# Exploring a minibinder interface on a viral dUTP diphosphatase

The surface in question is a patch of strands and neighboring loops on a viral dUTP diphosphatase, with nonpolar side chains set among polar and charged ones. An 80-residue minibinder covers it, mostly with strands of its own. All structures here are computed rather than measured, as is every verdict on whether binding improves, weakens or holds.

Target: MSQFETVKFKKLHDDAIIPARATEQSAGYDLYALQDTVVTGGEGSVIVPTGIAVQLLKGTYGRIAMRSGLSVKEHLAVSAGVIDLDYENKPLGVVTFCTKNGHSYLIKKGEKFAQLVPERVCYAKAEEVTEMIPRYGEHAGYGSTGKA

Starting binder: MSSTITVQDSGDRRLAVYFRGGRVRAVASSDEDERDRVKLYLVAENGQTREVATVSVSFDDVTDDELRALLEEAVDADER

Computed backbone of the complex, before any changes:
């Protein structure tokens, strides 16, 4: 019997919409705005609430990305956007800004405006060293061959 | 204190954006499928909006001055 872990989403508000992939092969889960939010260039970032919490798979973190259409047509972008694995039972907010000064976009309640992409991440411990010992040498670049 | 209005297309919506005191204070919106109505929103410093009125006017026919007056009254009413 195989075990299949799933990414879990919980509604924290009645009006929240559970994220979903548009297709099986979509990288991200669509994030929906919990309430109407205006994003205006030149006025800094705003947090667009989603009203949901997520439980990601071990060995992953969540990266929040803007939908390409909103990025191209409405100049929206996400800042920050790293959802740690241990960020549990807390609402996901999308830190959003507009890169075009004087431009505004109204993100409507219930609109798909961003996406959550689970990504594998290395949790290796950090170690300070005084020397870096090369592994790949000067042959890794030019000449297309490594050392023999 | 000076105020300005800009009118723009934003996705499938038209927006009139009312600035006062150096920031967005209110917007008027008309969706492509609801062209005979204009919704008025107040805008908080964090960008959150609150719908405060719906006016039965065509966004395509209303002038910028009329939009400014509607938005200005919405802001003034909220501040009273």
């Amino acid at each position: 019997m195989s075990q299949f872990e799933t990414v879990k989403f919980k509604k924290l508000h009645d009006d929240a919409i559970i994220p979903a992939r548009a297709t099986e092969q979509s990288a991200g889960y669509d994030l929906y705005a919990l309430q109407d939010t205006v994003v205006t260039g030149g006025e800094g970032s705003v947090i667009v609430p989603t009203g949901i919490a997520v439980q990601l798979l071990k060995g992953t973190y969540g990266r929040i990305a803007m939908r390409s259409g909103l990025s191209v047509k409405e100049h929206l972008a996400v800042s920050a956007g790293v959802i740690d694995l241990d960020y549990e039972n807390k609402p996901l907010g999308v830190v959003t800004f507009c890169t075009k000064n004087g431009h505004s976009y109204l993100i409507k309640k219930g609109e798909k405006f961003a996406q959550l992409v689970p990504e594998r991440v290395c949790y290796a411990k950090a170690e300070e060293v005084t020397e870096m010992i090369p592994r790949y040498g000067e042959h890794a670049g030019y000449g297309s061959t490594g050392k023999a | 204190m000076s105020s300005t209005i800009t009118v723009q297309d934003s996705g499938d919506r038209r927006l009139a954006v009312y600035f006062r005191g150096g920031r967005v204070r209110a917007v008027a919106s008309s969706d492509e499928d609801e062209r005979d109505r204009v919704k008025l929103y107040l805008v908080a410093e964090n960008g959150q909006t609150r719908e405060v009125a719906t006016v039965s006017v065509s966004f395509d026919d209303v002038t910028d001055d009329e939009l400014r007056a509607l938005l200005e009254e919405a802001v003034d009413a909220d501040e009273r």

Each design modifies the running best, initially the starting binder, and is compared with it.

## 1. Q8→Y and L15→A

The binder's Q8 hydrogen-bonds to the backbone of target S104, while its L15 rests on target Y105 and L106. With both substitutions, predicted affinity falls sharply, and the pair is dropped. No reliable bound structure emerges. Added bulk at 8 or lost nonpolar surface at 15 could be responsible.

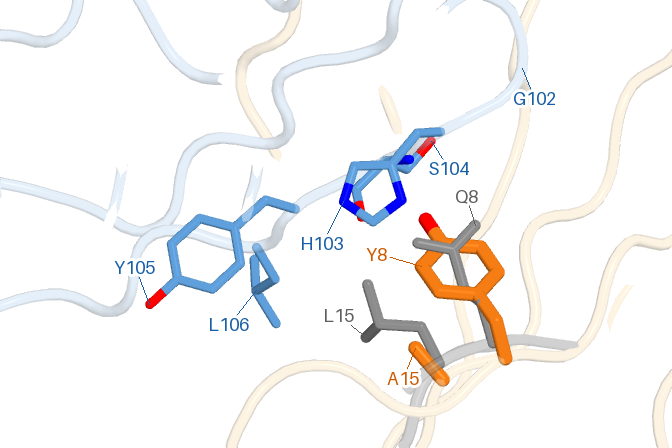
Q8→Y and L15→A overlaid on the earlier pose by target G102 to L106, with old side chains gray, new ones orange and target residues blue. Here and below, any dashes link polar atoms that lie close in one sampled model; a bond that most other predictions lack is treated as absent in the text.

## 2. R23→K

Binder R23 only grazes target E43. Lysine leaves predicted affinity essentially unchanged, so arginine stays. The new side chain grazes E43 too, and being similarly flexible and positive, it probably fills the same peripheral role.

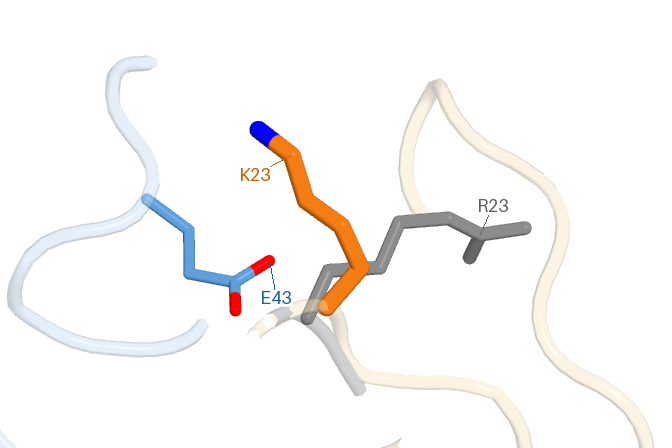
R23→K beside target E43.

## 3. L15→I

The binder's L15 lies against target Y105 and L106. Isoleucine is computed to be neutral and is not adopted. It contacts target S104 instead, while binder S10 loses its hydrogen bond to target E74. A nonpolar side chain of equal size seems to serve about as well.

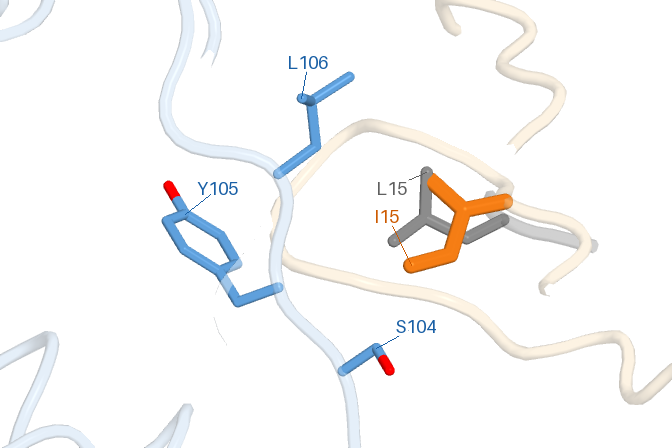
L15→I with target S104, Y105 and L106.

## 4. V17→L

Binder V17 makes glancing contact with target S104. The leucine design is expected to be a much weaker binder and is set aside. Its placement is uncertain, but a longer side chain may crowd the site, and leucine favors strands less than valine does.

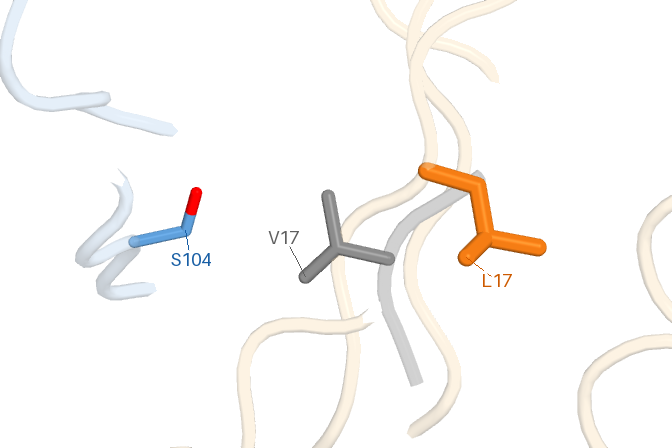
V17→L near target S104.

## 5. Q48→T

The binder's Q48 hydrogen-bonds to target Q35 and the backbone of target I47. Predicted affinity holds steady with threonine, and the running best stands. The shorter side chain merely brushes Q35, suggesting that those hydrogen bonds add little over bonds to water.

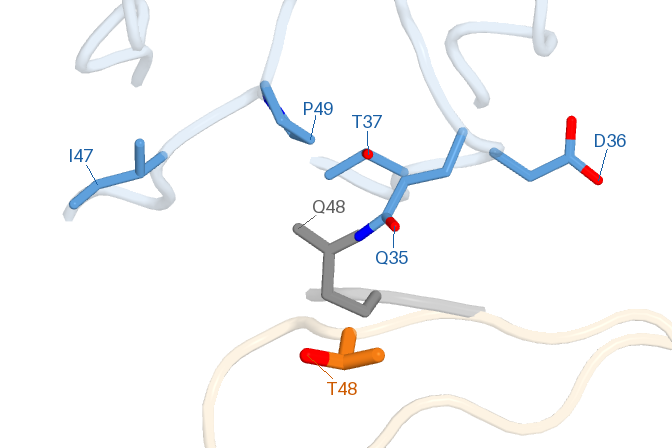
Q48→T with target Q35, D36, T37, I47 and P49.

## 6. T49→Y

Binder T49 pairs backbone to backbone with target D36 and nestles against D36, T37 and V38. Tyrosine is computed to be highly unfavorable and is discarded. The complex cannot be modelled with confidence, perhaps because a large ring keeps the two backbones apart.

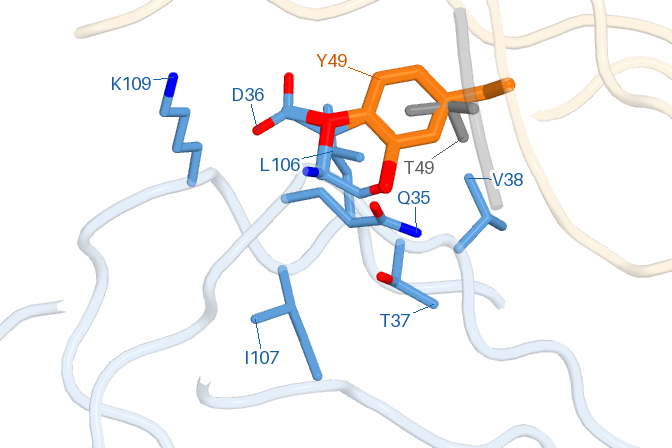
T49→Y amid target Q35 to V38, L106, I107 and K109.

## 7. T49→N

The same binder threonine, lying along target D36 to V38, now becomes asparagine. This is expected to reduce affinity, so threonine remains. Asparagine keeps the contacts and adds a hydrogen bond to the backbone of V38, so contacts alone do not explain the decline. Burying an amide in tight quarters may cost more than the bond returns.

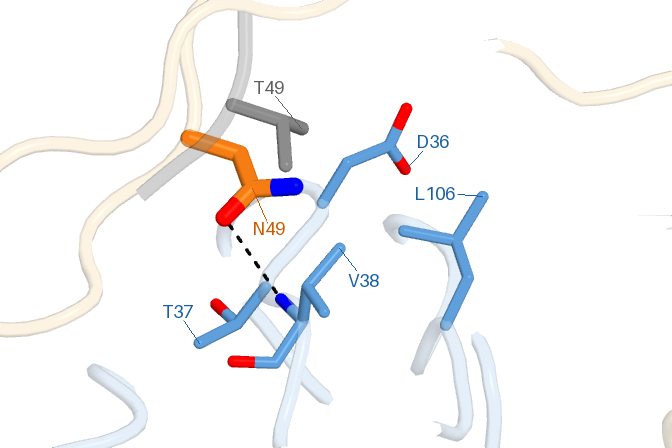
T49→N with target D36, T37, V38 and L106.

## 8. V27→F

The binder's V27 sits against target V38. With phenylalanine, predicted affinity falls, and the substitution is left behind. There is no dependable structure to inspect, though an aromatic ring plausibly overfills a space suited to valine.

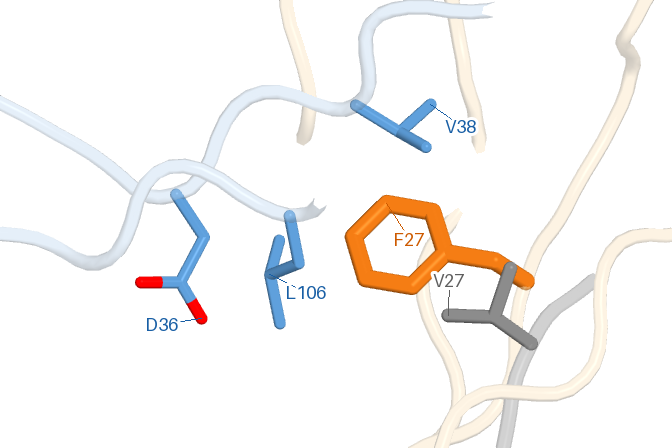
V27→F near target D36, V38 and L106.

## 9. R23→W

Binder R23 has only a light contact with target E43. Tryptophan is expected to reduce affinity greatly and is not kept. No clear binding arrangement results. Since lysine was tolerated, the position may need positive charge or flexibility, though so faint a contact hardly explains so large an effect.

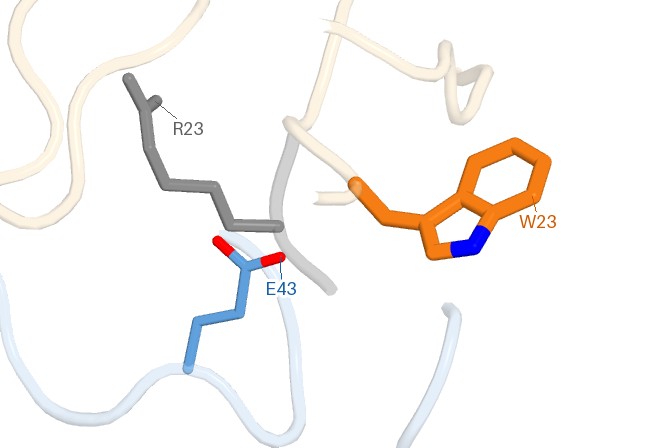
R23→W overlaid on the earlier pose beside target E43.

## 10. V43→D

Binder V43 makes a nonpolar contact with target V38. Predicted affinity drops steeply with aspartate, so valine is retained. The modelled placement is unreliable, but pressing a carboxylate against a valine would likely strip away its water without supplying a polar partner.

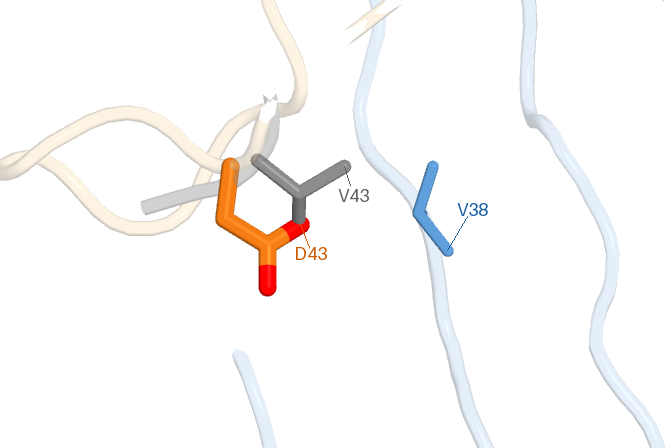
V43→D overlaid on the earlier pose by target V38.

## 11. I5→Y

The binder's I5 has no consistent contact with the target. The tyrosine design is expected to be a much stronger binder and becomes the running best. Y5 has no consistent target contact either. Elsewhere, binder Q8 gains a hydrogen bond to the backbone of target G102, and binder L15 meets target S104. The cause is unclear, but tyrosine may steady or reposition the binder's first strand.

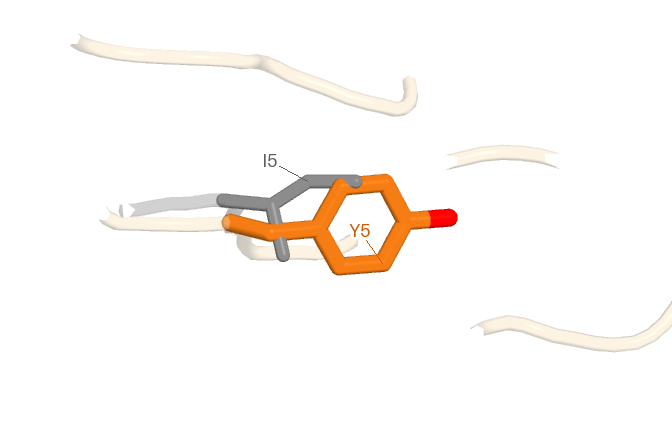
I5→Y, with no target residue close enough to draw.

## 12. S10→V

In the running best, binder S10 skims target E74, S104 and Y105. Valine is computed to be strongly unfavorable and goes no further. It settles against Y105, but binder Q8 loses its bond to target G102. A branched side chain may shift the strand, and it offers no hydroxyl to the nearby glutamate.

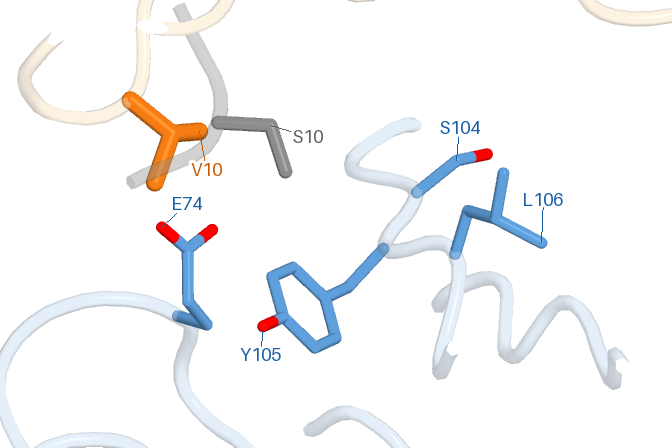
S10→V with target E74, S104, Y105 and L106.

## 13. N46→D and G47→P

Binder N46 lightly touches target V46, and binder G47 pairs with the backbone of target V38. Together the substitutions cause a large fall in predicted affinity, and neither is kept. No trustworthy complex is obtained. Proline lacks the backbone NH used in strand pairing, making it a plausible cause, but aspartate's share cannot be separated.

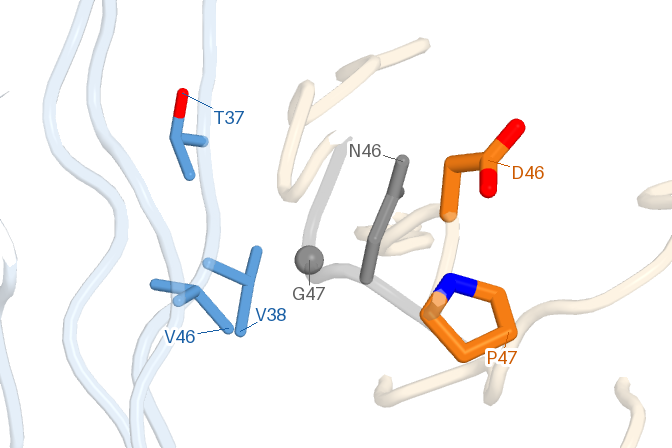
N46→D and G47→P overlaid on the earlier pose by target T37, V38 and V46.

## 14. T49→A

Binder T49 pairs with target D36, touches D36 to V38, and in the running best also hydrogen-bonds to the V38 backbone. With alanine, predicted affinity rises, and the substitution joins Y5 in the running best. Only the D36 pairing and packing remain, while binder Y41 now reaches D36 as well. Taken with tyrosine and asparagine, this suggests a cramped site where a small side chain lets the backbones settle together.

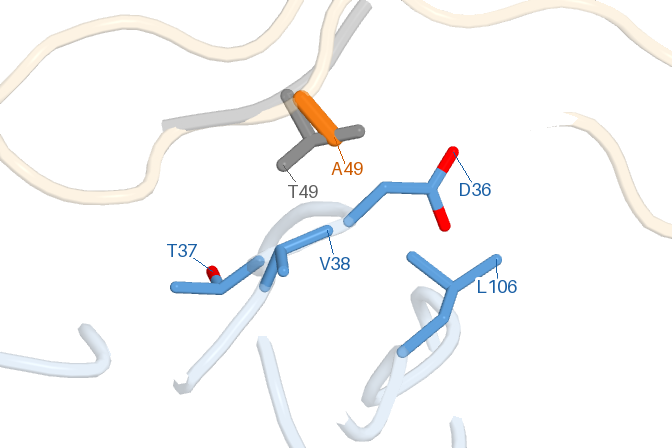
T49→A with target D36, T37, V38 and L106.

## 15. R13→M

The binder's R13 forms a salt bridge with target E111, hydrogen-bonds to Y105 and the L106 backbone, and leans on K108. Methionine makes no appreciable difference to predicted affinity, so arginine stays. M13 lies on target Y105 and L106, and this nonpolar contact may offset the lost polar ones.

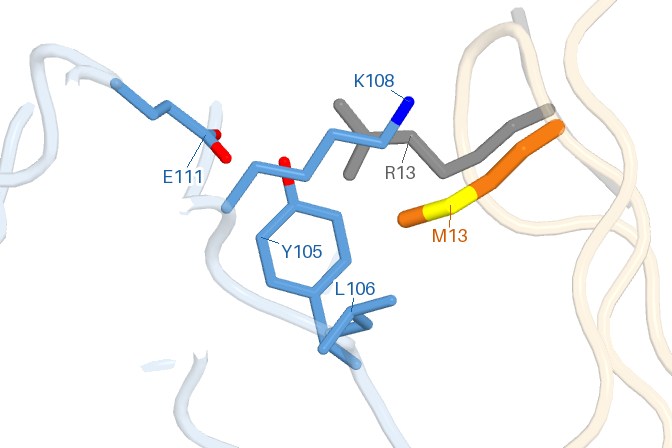
R13→M with target Y105, L106, K108 and E111.

## 16. G47→S

Binder G47 makes a backbone hydrogen bond with target V38. Serine is computed to be unfavorable and is passed over. It preserves the pairing, adds a bond to the V38 backbone and touches target V46, so lost contacts are not the explanation. As the proline design also hints, this spot may need glycine's backbone freedom.

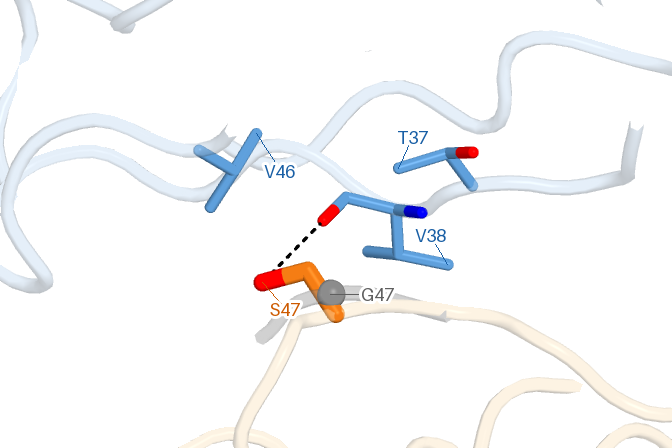
G47→S with target T37, V38 and V46.

## 17. Q48→L and V57→R

Binder Q48 now rests on target Q35, while binder V57, in a loop, has no lasting target contact. The pair is expected to enhance affinity, and both enter the running best. L48 spreads across target Q35, T37 and P49, whereas R57 makes no steady contact. Leucine may cover nonpolar surface that the neutral threonine substitution missed, but neither change is tested alone.

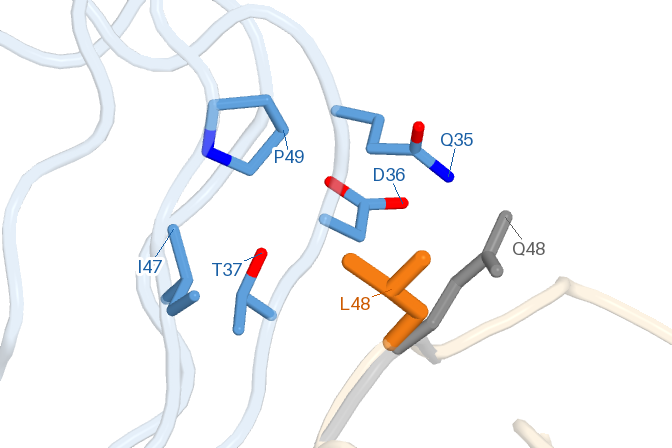
Q48→L with target Q35, D36, T37, I47 and P49.

## 18. T4→E and V43→L

Binder T4 has no regular target contact, and binder V43 presses on target V38. This design is expected to be a weaker binder, so neither substitution is carried forward. E4 stays off the interface and L43 still meets V38, but binder S10, L15 and V17 lose contacts with target E74, Y105 and S104, respectively. The longer leucine may tilt the binder, although the glutamate could also contribute.

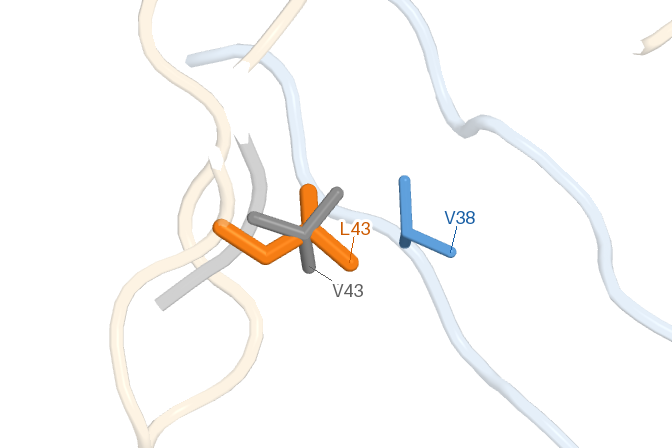
V43→L beside target V38.

## The resulting binder

The best overall is design 17, carrying I5→Y, Q48→L, T49→A and V57→R. Its interface is confidently modelled, and its predicted affinity is far above that of the starting binder.

Final binder: MSSTYTVQDSGDRRLAVYFRGGRVRAVASSDEDERDRVKLYLVAENGLAREVATVSRSFDDVTDDELRALLEEAVDADER

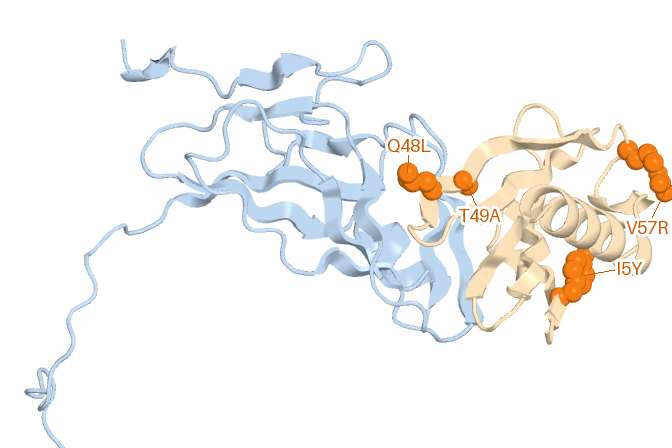
The whole final complex, with the target pale blue, the binder pale orange and side chains that differ from the start as orange spheres.

## What this target wants

The predictions favor close backbone pairing with target D36 and V38, using glycine at binder position 47 and a small residue such as alanine at 49. Between them, leucine at 48 covers target Q35, T37 and P49, though its benefit is seen only alongside R57. Around target V38, compact nonpolar side chains are favored, with valine at binder positions 27 and 43.

Along target G102 to L106, the favored binder has glutamine at 8 bonding to backbone, leucine or isoleucine at 15, and valine at 17. A small polar serine at 10 faces target E74, while binder Y41 and D31 engage target K108. Position 13 accepts arginine or methionine, and 23 arginine or lysine. Tyrosine at 5 brings a large predicted gain without steady target contact.

The predictions argue against extra bulk at binder positions 10, 17, 27 and 49, tryptophan at 23, negative charge at 43, and replacing G47. They also give little reason to chase extra hydrogen bonds along the paired strand, where a close fit appears to matter more.